The target was a bacterial DUF6980 domain-containing protein.

Target sequence: MTKHCCDQMTYHANLTCEIHKNLFDCPDKLIIFHEEDCEYGLIIHDGGSSTIEIMFCPWCGINLGY

Starting antibody Fv, with heavy chain (HC) and light chain (LC) each numbered sequentially: VH: QVQLVQSGAEVKKPGSSVKVSCKTSGGSFTKYPTNWVRQAPGQGPEWMGRVLALKDITNYAQKFQGRITITADKSTSTAYMELSSLTSEDTAIYYCARDIGPYQPFAFEYWGQGTLVTVSS VL: QSVLTQPPSASGTPGQRVTISCSGSSSNIGILYVNWYQHLPGTAPKLLMSSNDDRPSGVPARFSGSKSGTSASLAISGLRSEDEADYYCASVEGSTGEAVFGGGTKLTVL

The two are predicted to dock like this:
């Protein structure tokens, strides 16, 4: 399992869903990590694939900007 | 295989500046921050700051804020650390280091060979 | 003054188990990962453990790490003379986002 900045981010960034094939439809999926750009987003859950980029980890508080 | 190669040892006078280079080869330079860590004799290591060349973002340790400048040159895959207003307390081995992955910060898997900077009058 | 506290020295005999402690606070070790470095004089430091207990490729299985509360521990089983080195713990200070280190433990193999 890929480790992130802390246990909470590691859990949320790696979360998968057996019920929903599209992770954007999974109500438990809150964090998307974009490996190409090394960026974290909060899923808006608006029926699409919208995200809000976050700059700091909501759990440990460190800067995610890179 | 990733390698970080630093510039050679330097002897400096108090009040001057030093600029150390760190060239990355064998892997991505731009997606992984280049970190700077120093270790003075008899002391534990100190993180000084880092640069992410992909986004041109720097972070500096508060202790060095105001006298450290870290830059990156993407065309040569080289990072630079410049420390000004040197005192004898800045005598140390200066290392560049790269994180194990872009998502797990401050786990330094790759290190340069170190650059001894001696500050004496 | 190192942010993380380590004993300045440790020792053991070949084949035995030795542990090296690392003490921090709720704002660093308590919520952020602990990494360990092995440092042989005249060489660059080597990442020995990451993420509390993950062993990087090429690190022998006799090295293990753990974390409990605001403290961490590095254990070396089957101690070998080649393990004689300085060992540093490291973490991140959550209030500043900066990497922080222990002062180091000099391990002697008798």

Nothing was measured experimentally; all structures and effects on binding were model predictions.

## Variant 1: LC S51Q

LC S51Q, in CDR-L2, was predicted to impair binding severely relative to the starting design. Serine had rested against target K3, whereas glutamine could not be placed reliably. The longer side chain may have lacked room, although the uncertain structure left this open.

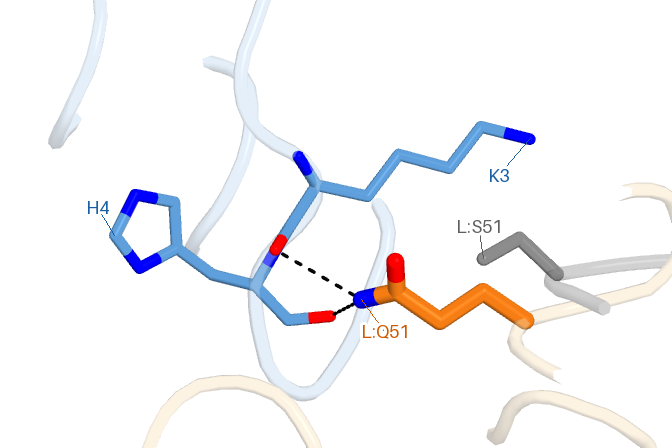
LC S51Q beside target K3 and H4, with the old side chain in gray, the new one in orange and target residues in blue. Throughout, dashed lines are the polar contacts of just the one model drawn; a bond that most other predictions lack is treated as absent in the text.

## Variant 2: HC P105L

Predicted affinity increased with HC P105L in CDR-H3, and this variant became the current lead. Proline had touched target C5; leucine instead met target L64, while HC R50 gained a hydrogen bond to the backbone of target N63. A larger hydrophobic side chain plausibly filled this nonpolar patch better.

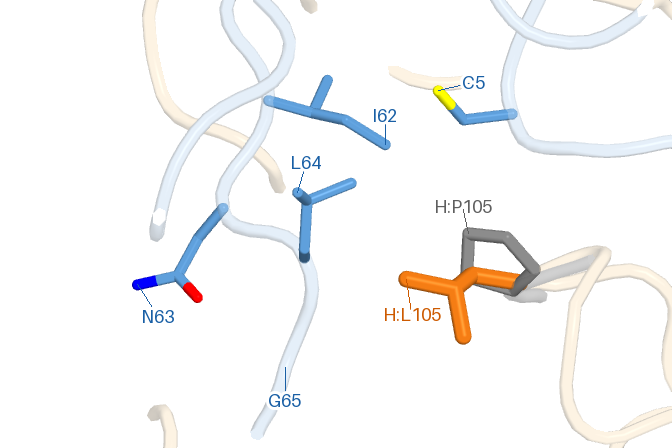
HC P105L with target C5, I62, N63, L64 and G65.

## Variant 3: LC Y33F

LC Y33F, in CDR-L1, came out far behind the current lead in the prediction. The ring still lay against target C5, C6 and D7, but hydrogen bonds to target D7, T10 and the C6 backbone disappeared, as did contact with target K3. LC L32 also lost target I62. Since phenylalanine lacks only the hydroxyl, that group probably anchored the loop.

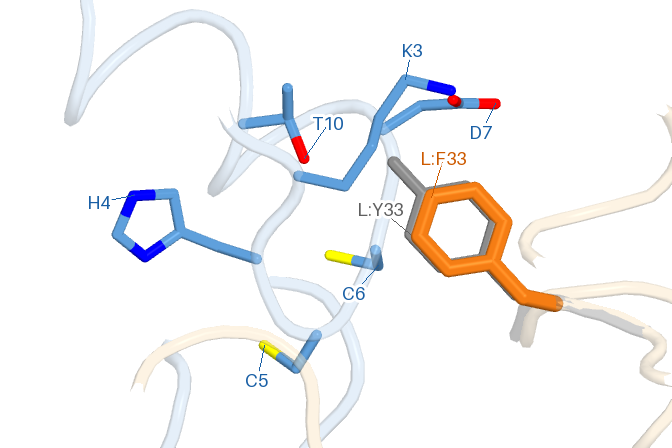
LC Y33F with target K3 through D7 and T10.

## Variant 4: LC L32H

The CDR-L1 mutation LC L32H was expected to hurt binding. Histidine retained leucine's contacts with target C60 and I62, so local packing offered no explanation. Elsewhere, the HC gained contacts with target C38 and Y66 but lost those with target N63 and L64.

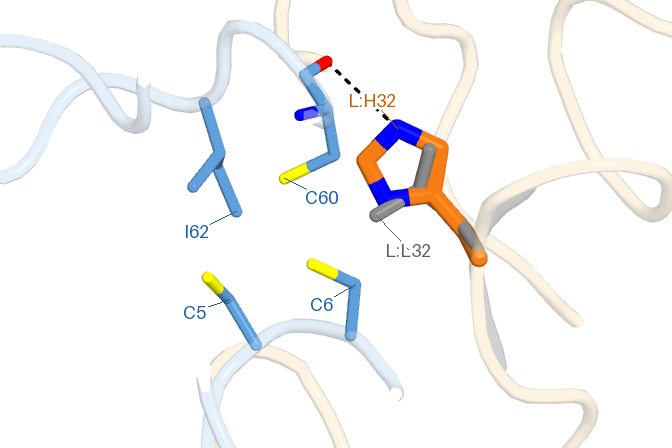
LC L32H with target C5, C6, C60 and I62.

## Variant 5: HC R50H and LC I31T

Together, HC R50H in CDR-H2 and LC I31T in CDR-L1 sharply decreased predicted affinity. Histidine replaced arginine's hydrogen bond to the target N63 backbone with packing against target Y66. The smaller, more polar threonine only grazed target C6 and C60, where isoleucine had packed against C60. CDR-H3 contacts also rearranged, and the loss could not be assigned to either mutation.

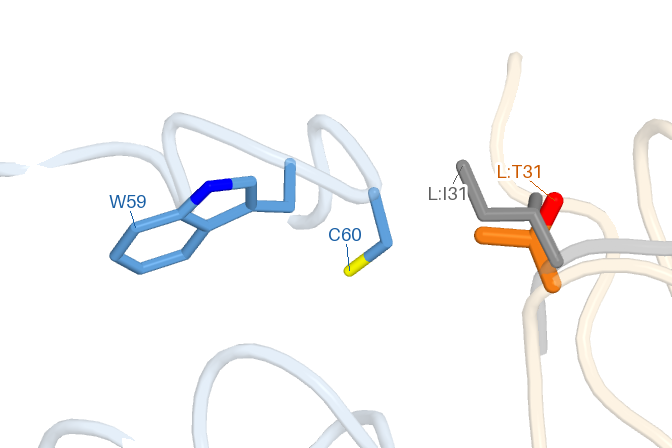
LC I31T with target W59 and C60.

## Variant 6: HC Y103K

HC Y103K, in CDR-H3, was predicted to improve binding and joined HC P105L in the current lead. Tyrosine had contacted target T2, H4 and F33 and hydrogen-bonded to target E35. Lysine lay along target F33, Y40 and Y66, hydrogen-bonded to the backbone of target L64 and Y66, and bonded to Y66 through its own backbone as well. Its long hydrocarbon stem likely suited the aromatic surface while delivering an amine to backbone oxygens.

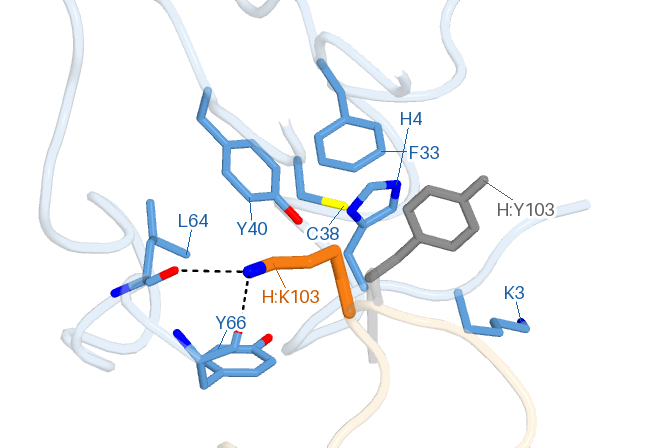
HC Y103K with target residues including F33, Y40, L64 and Y66.

## Variant 7: LC G94S

LC G94S, in CDR-L3, left predicted affinity essentially unchanged and was not retained. Glycine had only brushed target I62, and serine was similarly marginal against target C60 and I62, consistent with a peripheral position.

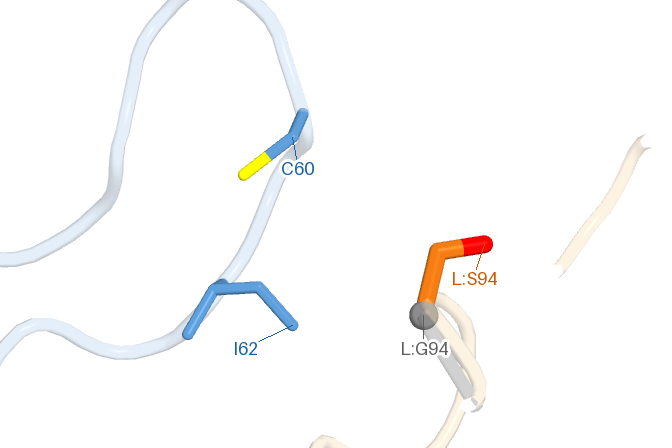
LC G94S with target C60 and I62.

## Variant 8: LC A99L

The variant carrying LC A99L in CDR-L3 came out behind in the prediction. Neither residue made persistent contact with the target, so the interface did not explain the result. The added bulk may have disturbed the antibody's own packing.

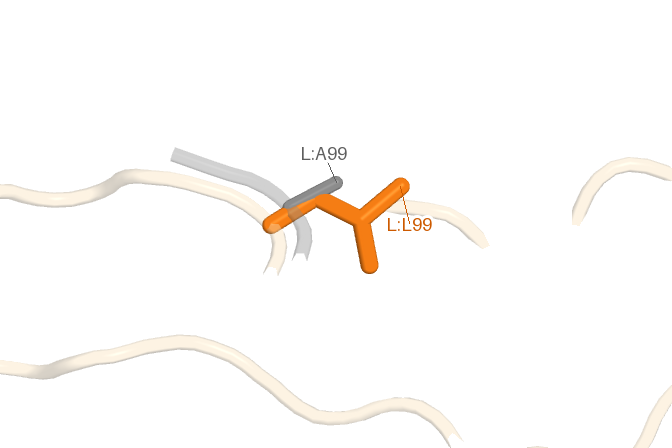
LC A99L, with no target residue near enough to be shown.

## Variant 9: HC L105P

The reversion HC L105P was predicted to impair binding. In the current lead, leucine spanned target C5, I62 and Y66; proline reached only I62. HC K103 also lost its contact with target Y40 and its hydrogen bond to target L64. Although other HC residues gained contacts with target Y66, leucine appeared better able to fill the patch and support the nearby lysine.

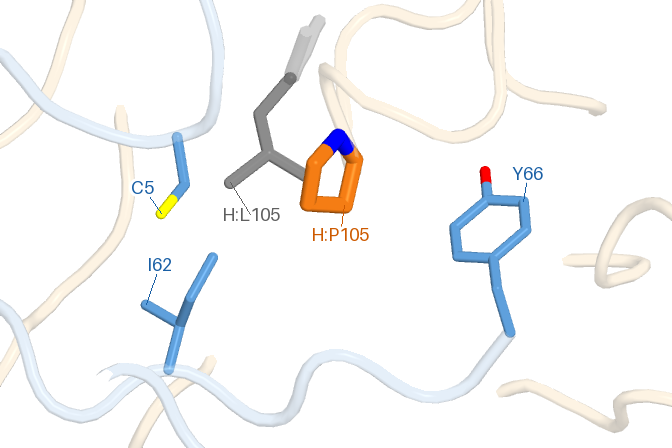
HC L105P with target C5, I62 and Y66.

## Variant 10: HC K103Y and LC I31L

Predicted affinity decreased when the reversion HC K103Y was combined with LC I31L. Tyrosine returned to target T2, H4 and F33, giving up lysine's hydrogen bonds to target L64 and Y66. LC L31 touched target C60, as isoleucine had. The result agreed with variant 6, although a contribution from the LC mutation could not be excluded.

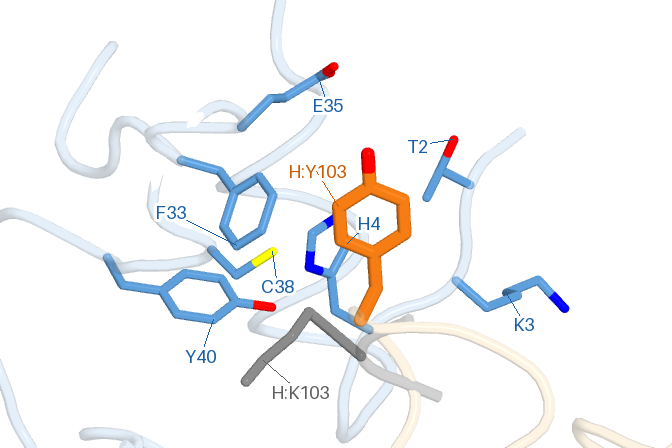
HC K103Y with target residues including T2, H4, F33 and Y40.

## Variant 11: HC K103L

HC K103L was expected to hurt binding greatly. Leucine packed against target H4, F33 and C38, but lost lysine's contacts with target Y40 and Y66 and all its hydrogen bonds to the target. Hydrophobic packing alone seemed insufficient here; like tyrosine, leucine failed to engage the target backbone.

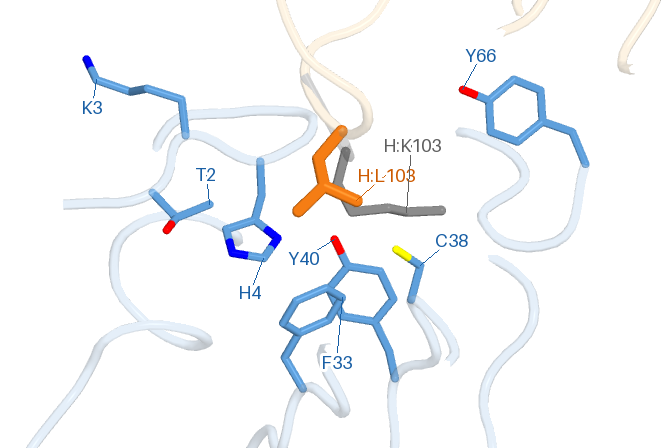
HC K103L with target residues including H4, F33, C38, Y40 and Y66.

## Variant 12: HC L54D and LC N52V

The pairing of HC L54D in CDR-H2 and LC N52V in CDR-L2 came out far behind in the prediction. Leucine had packed against target D37 and asparagine had skimmed target D7; neither replacement held a stable contact. HC K55 also lost its packing against target E39. Aspartate may have been repelled by this acidic target loop, but neither mutation was examined alone.

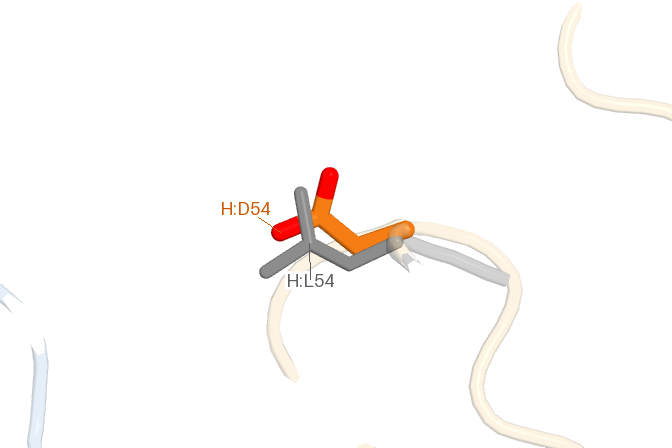
HC L54D, with the previous binder superposed on the new pose and no target residue near enough to be shown.

## Variant 13: HC I57Y

HC I57Y, in CDR-H2, decreased predicted affinity. Both side chains lay against target G65. The larger ring thus gained no new partner, but the contacts did not reveal why it was unfavorable.

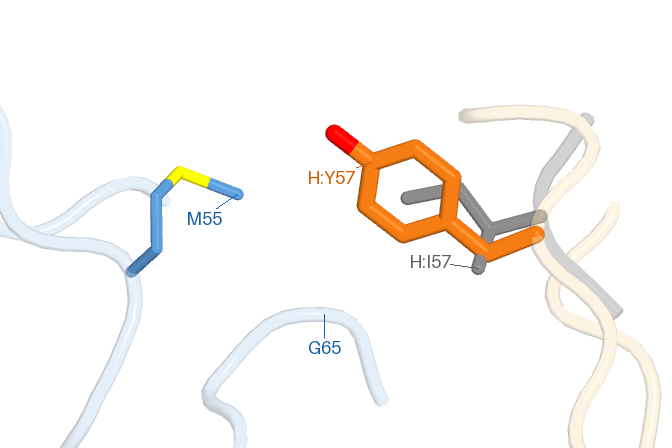
HC I57Y with target M55 and G65.

## Variant 14: LC D54W

In CDR-L2, LC D54W was predicted to impair binding. Aspartate had formed a salt bridge with target K3, whereas tryptophan found no lasting contact. Loss of the charge pair was the likely cause.

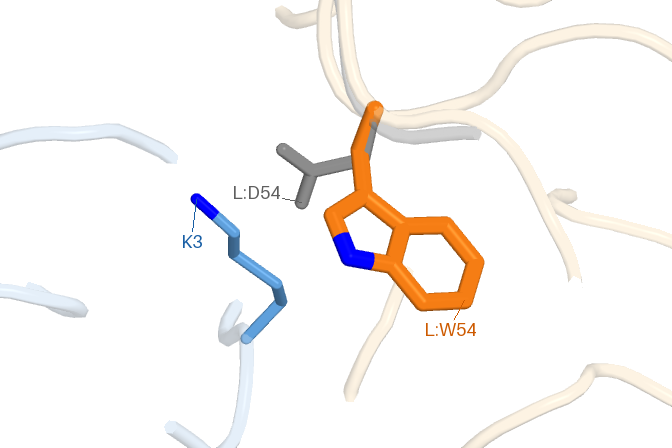
LC D54W with target K3.

## Variant 15: HC N59Q and HC Q104W

HC N59Q in CDR-H2 and HC Q104W in CDR-H3 were jointly expected to hurt binding. HC Q59 packed against target Y66, which asparagine had only grazed. HC W104 exchanged glutamine's contact with target K3 for target C5, F33, C38, Y40 and I62. LC D53 gained a salt bridge to target K3, while HC K55 lost its bridge to target E39. The broader packing may not have repaid this rearrangement, although the two mutations' effects could not be separated.

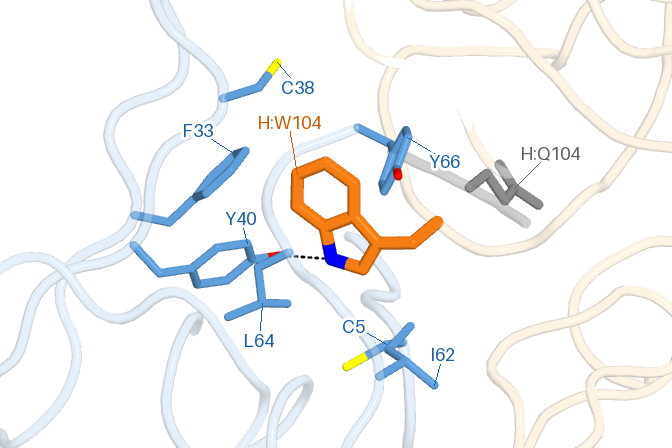
HC Q104W with target residues including C5, F33, C38, Y40 and I62, with the previous binder superposed on the new pose.

## Variant 16: HC G101A and LC L32H

With HC G101A in CDR-H3 and LC L32H in CDR-L1, the variant came out ahead in the prediction and became the current lead. Alanine lightly touched target T2 and K3, where glycine had made no regular contact. Histidine kept target C60 but lost I62. Elsewhere, HC K31 gained a salt bridge to target E36 and LC Y33 met target K3. Alanine may have stiffened the loop, but it was never examined alone, and LC L32H had fallen behind on a different lead, so neither mutation could take sole credit.

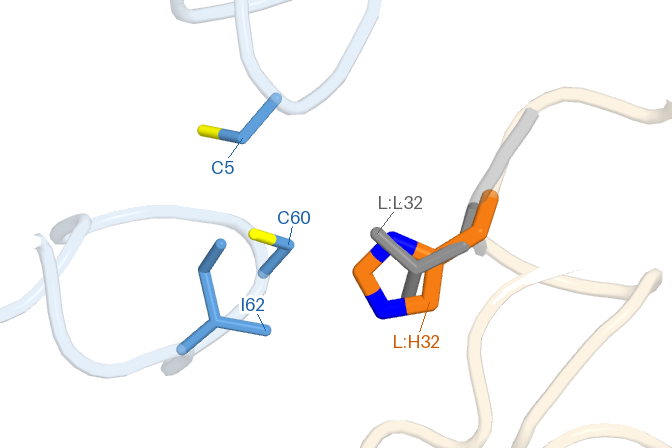
LC L32H with target C5, C60 and I62.

## Final design and interface preferences

Variant 16 was the best design overall, carrying HC G101A, HC Y103K, HC P105L and LC L32H. It came out far ahead of the starting design in the prediction, with moderate confidence in its modelled interface.

Final sequence: VH: QVQLVQSGAEVKKPGSSVKVSCKTSGGSFTKYPTNWVRQAPGQGPEWMGRVLALKDITNYAQKFQGRITITADKSTSTAYMELSSLTSEDTAIYYCARDIAPKQLFAFEYWGQGTLVTVSS VL: QSVLTQPPSASGTPGQRVTISCSGSSSNIGIHYVNWYQHLPGTAPKLLMSSNDDRPSGVPARFSGSKSGTSASLAISGLRSEDEADYYCASVEGSTGEAVFGGGTKLTVL

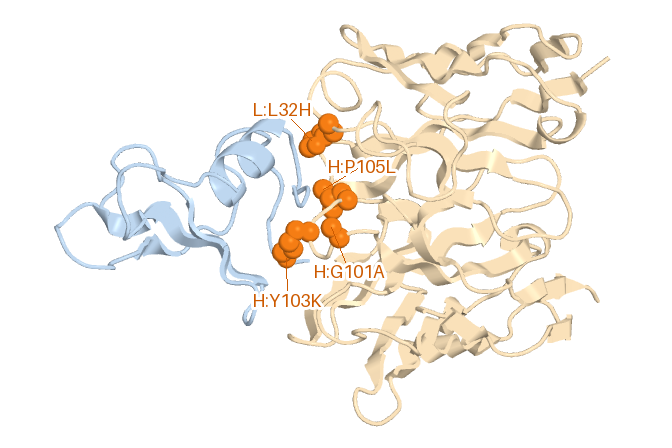
The final complex, with the target in pale blue, the binder in pale orange and side chains that differ from the start as orange spheres.

The predictions favored side chains that combined packing with well-placed hydrogen bonds: lysine at HC 103, crossing target F33, Y40 and Y66 to reach the backbone of L64 and Y66, and tyrosine at LC 33, bonding to target C6, D7 and T10. They also favored leucine at HC 105 against target C5 and Y66. Around these positions, the preferred design kept LC I31 on target C60, HC L54 on target D37 and C38, and HC P33, R50 and L52 on target Y66. Its charges complemented the target's, with HC K31 and K55 facing target E36 and E39, and LC D54 facing target K3.

The predictions disfavored removing the LC Y33 hydroxyl, replacing HC K103 or LC D54 with hydrophobic or aromatic residues, and restoring proline at HC 105. Less certainly, they argued against negative charge beside the acidic target loop. Extra bulk was no general remedy: the larger residues tried at LC 51, LC 99 and HC 57 all decreased predicted affinity.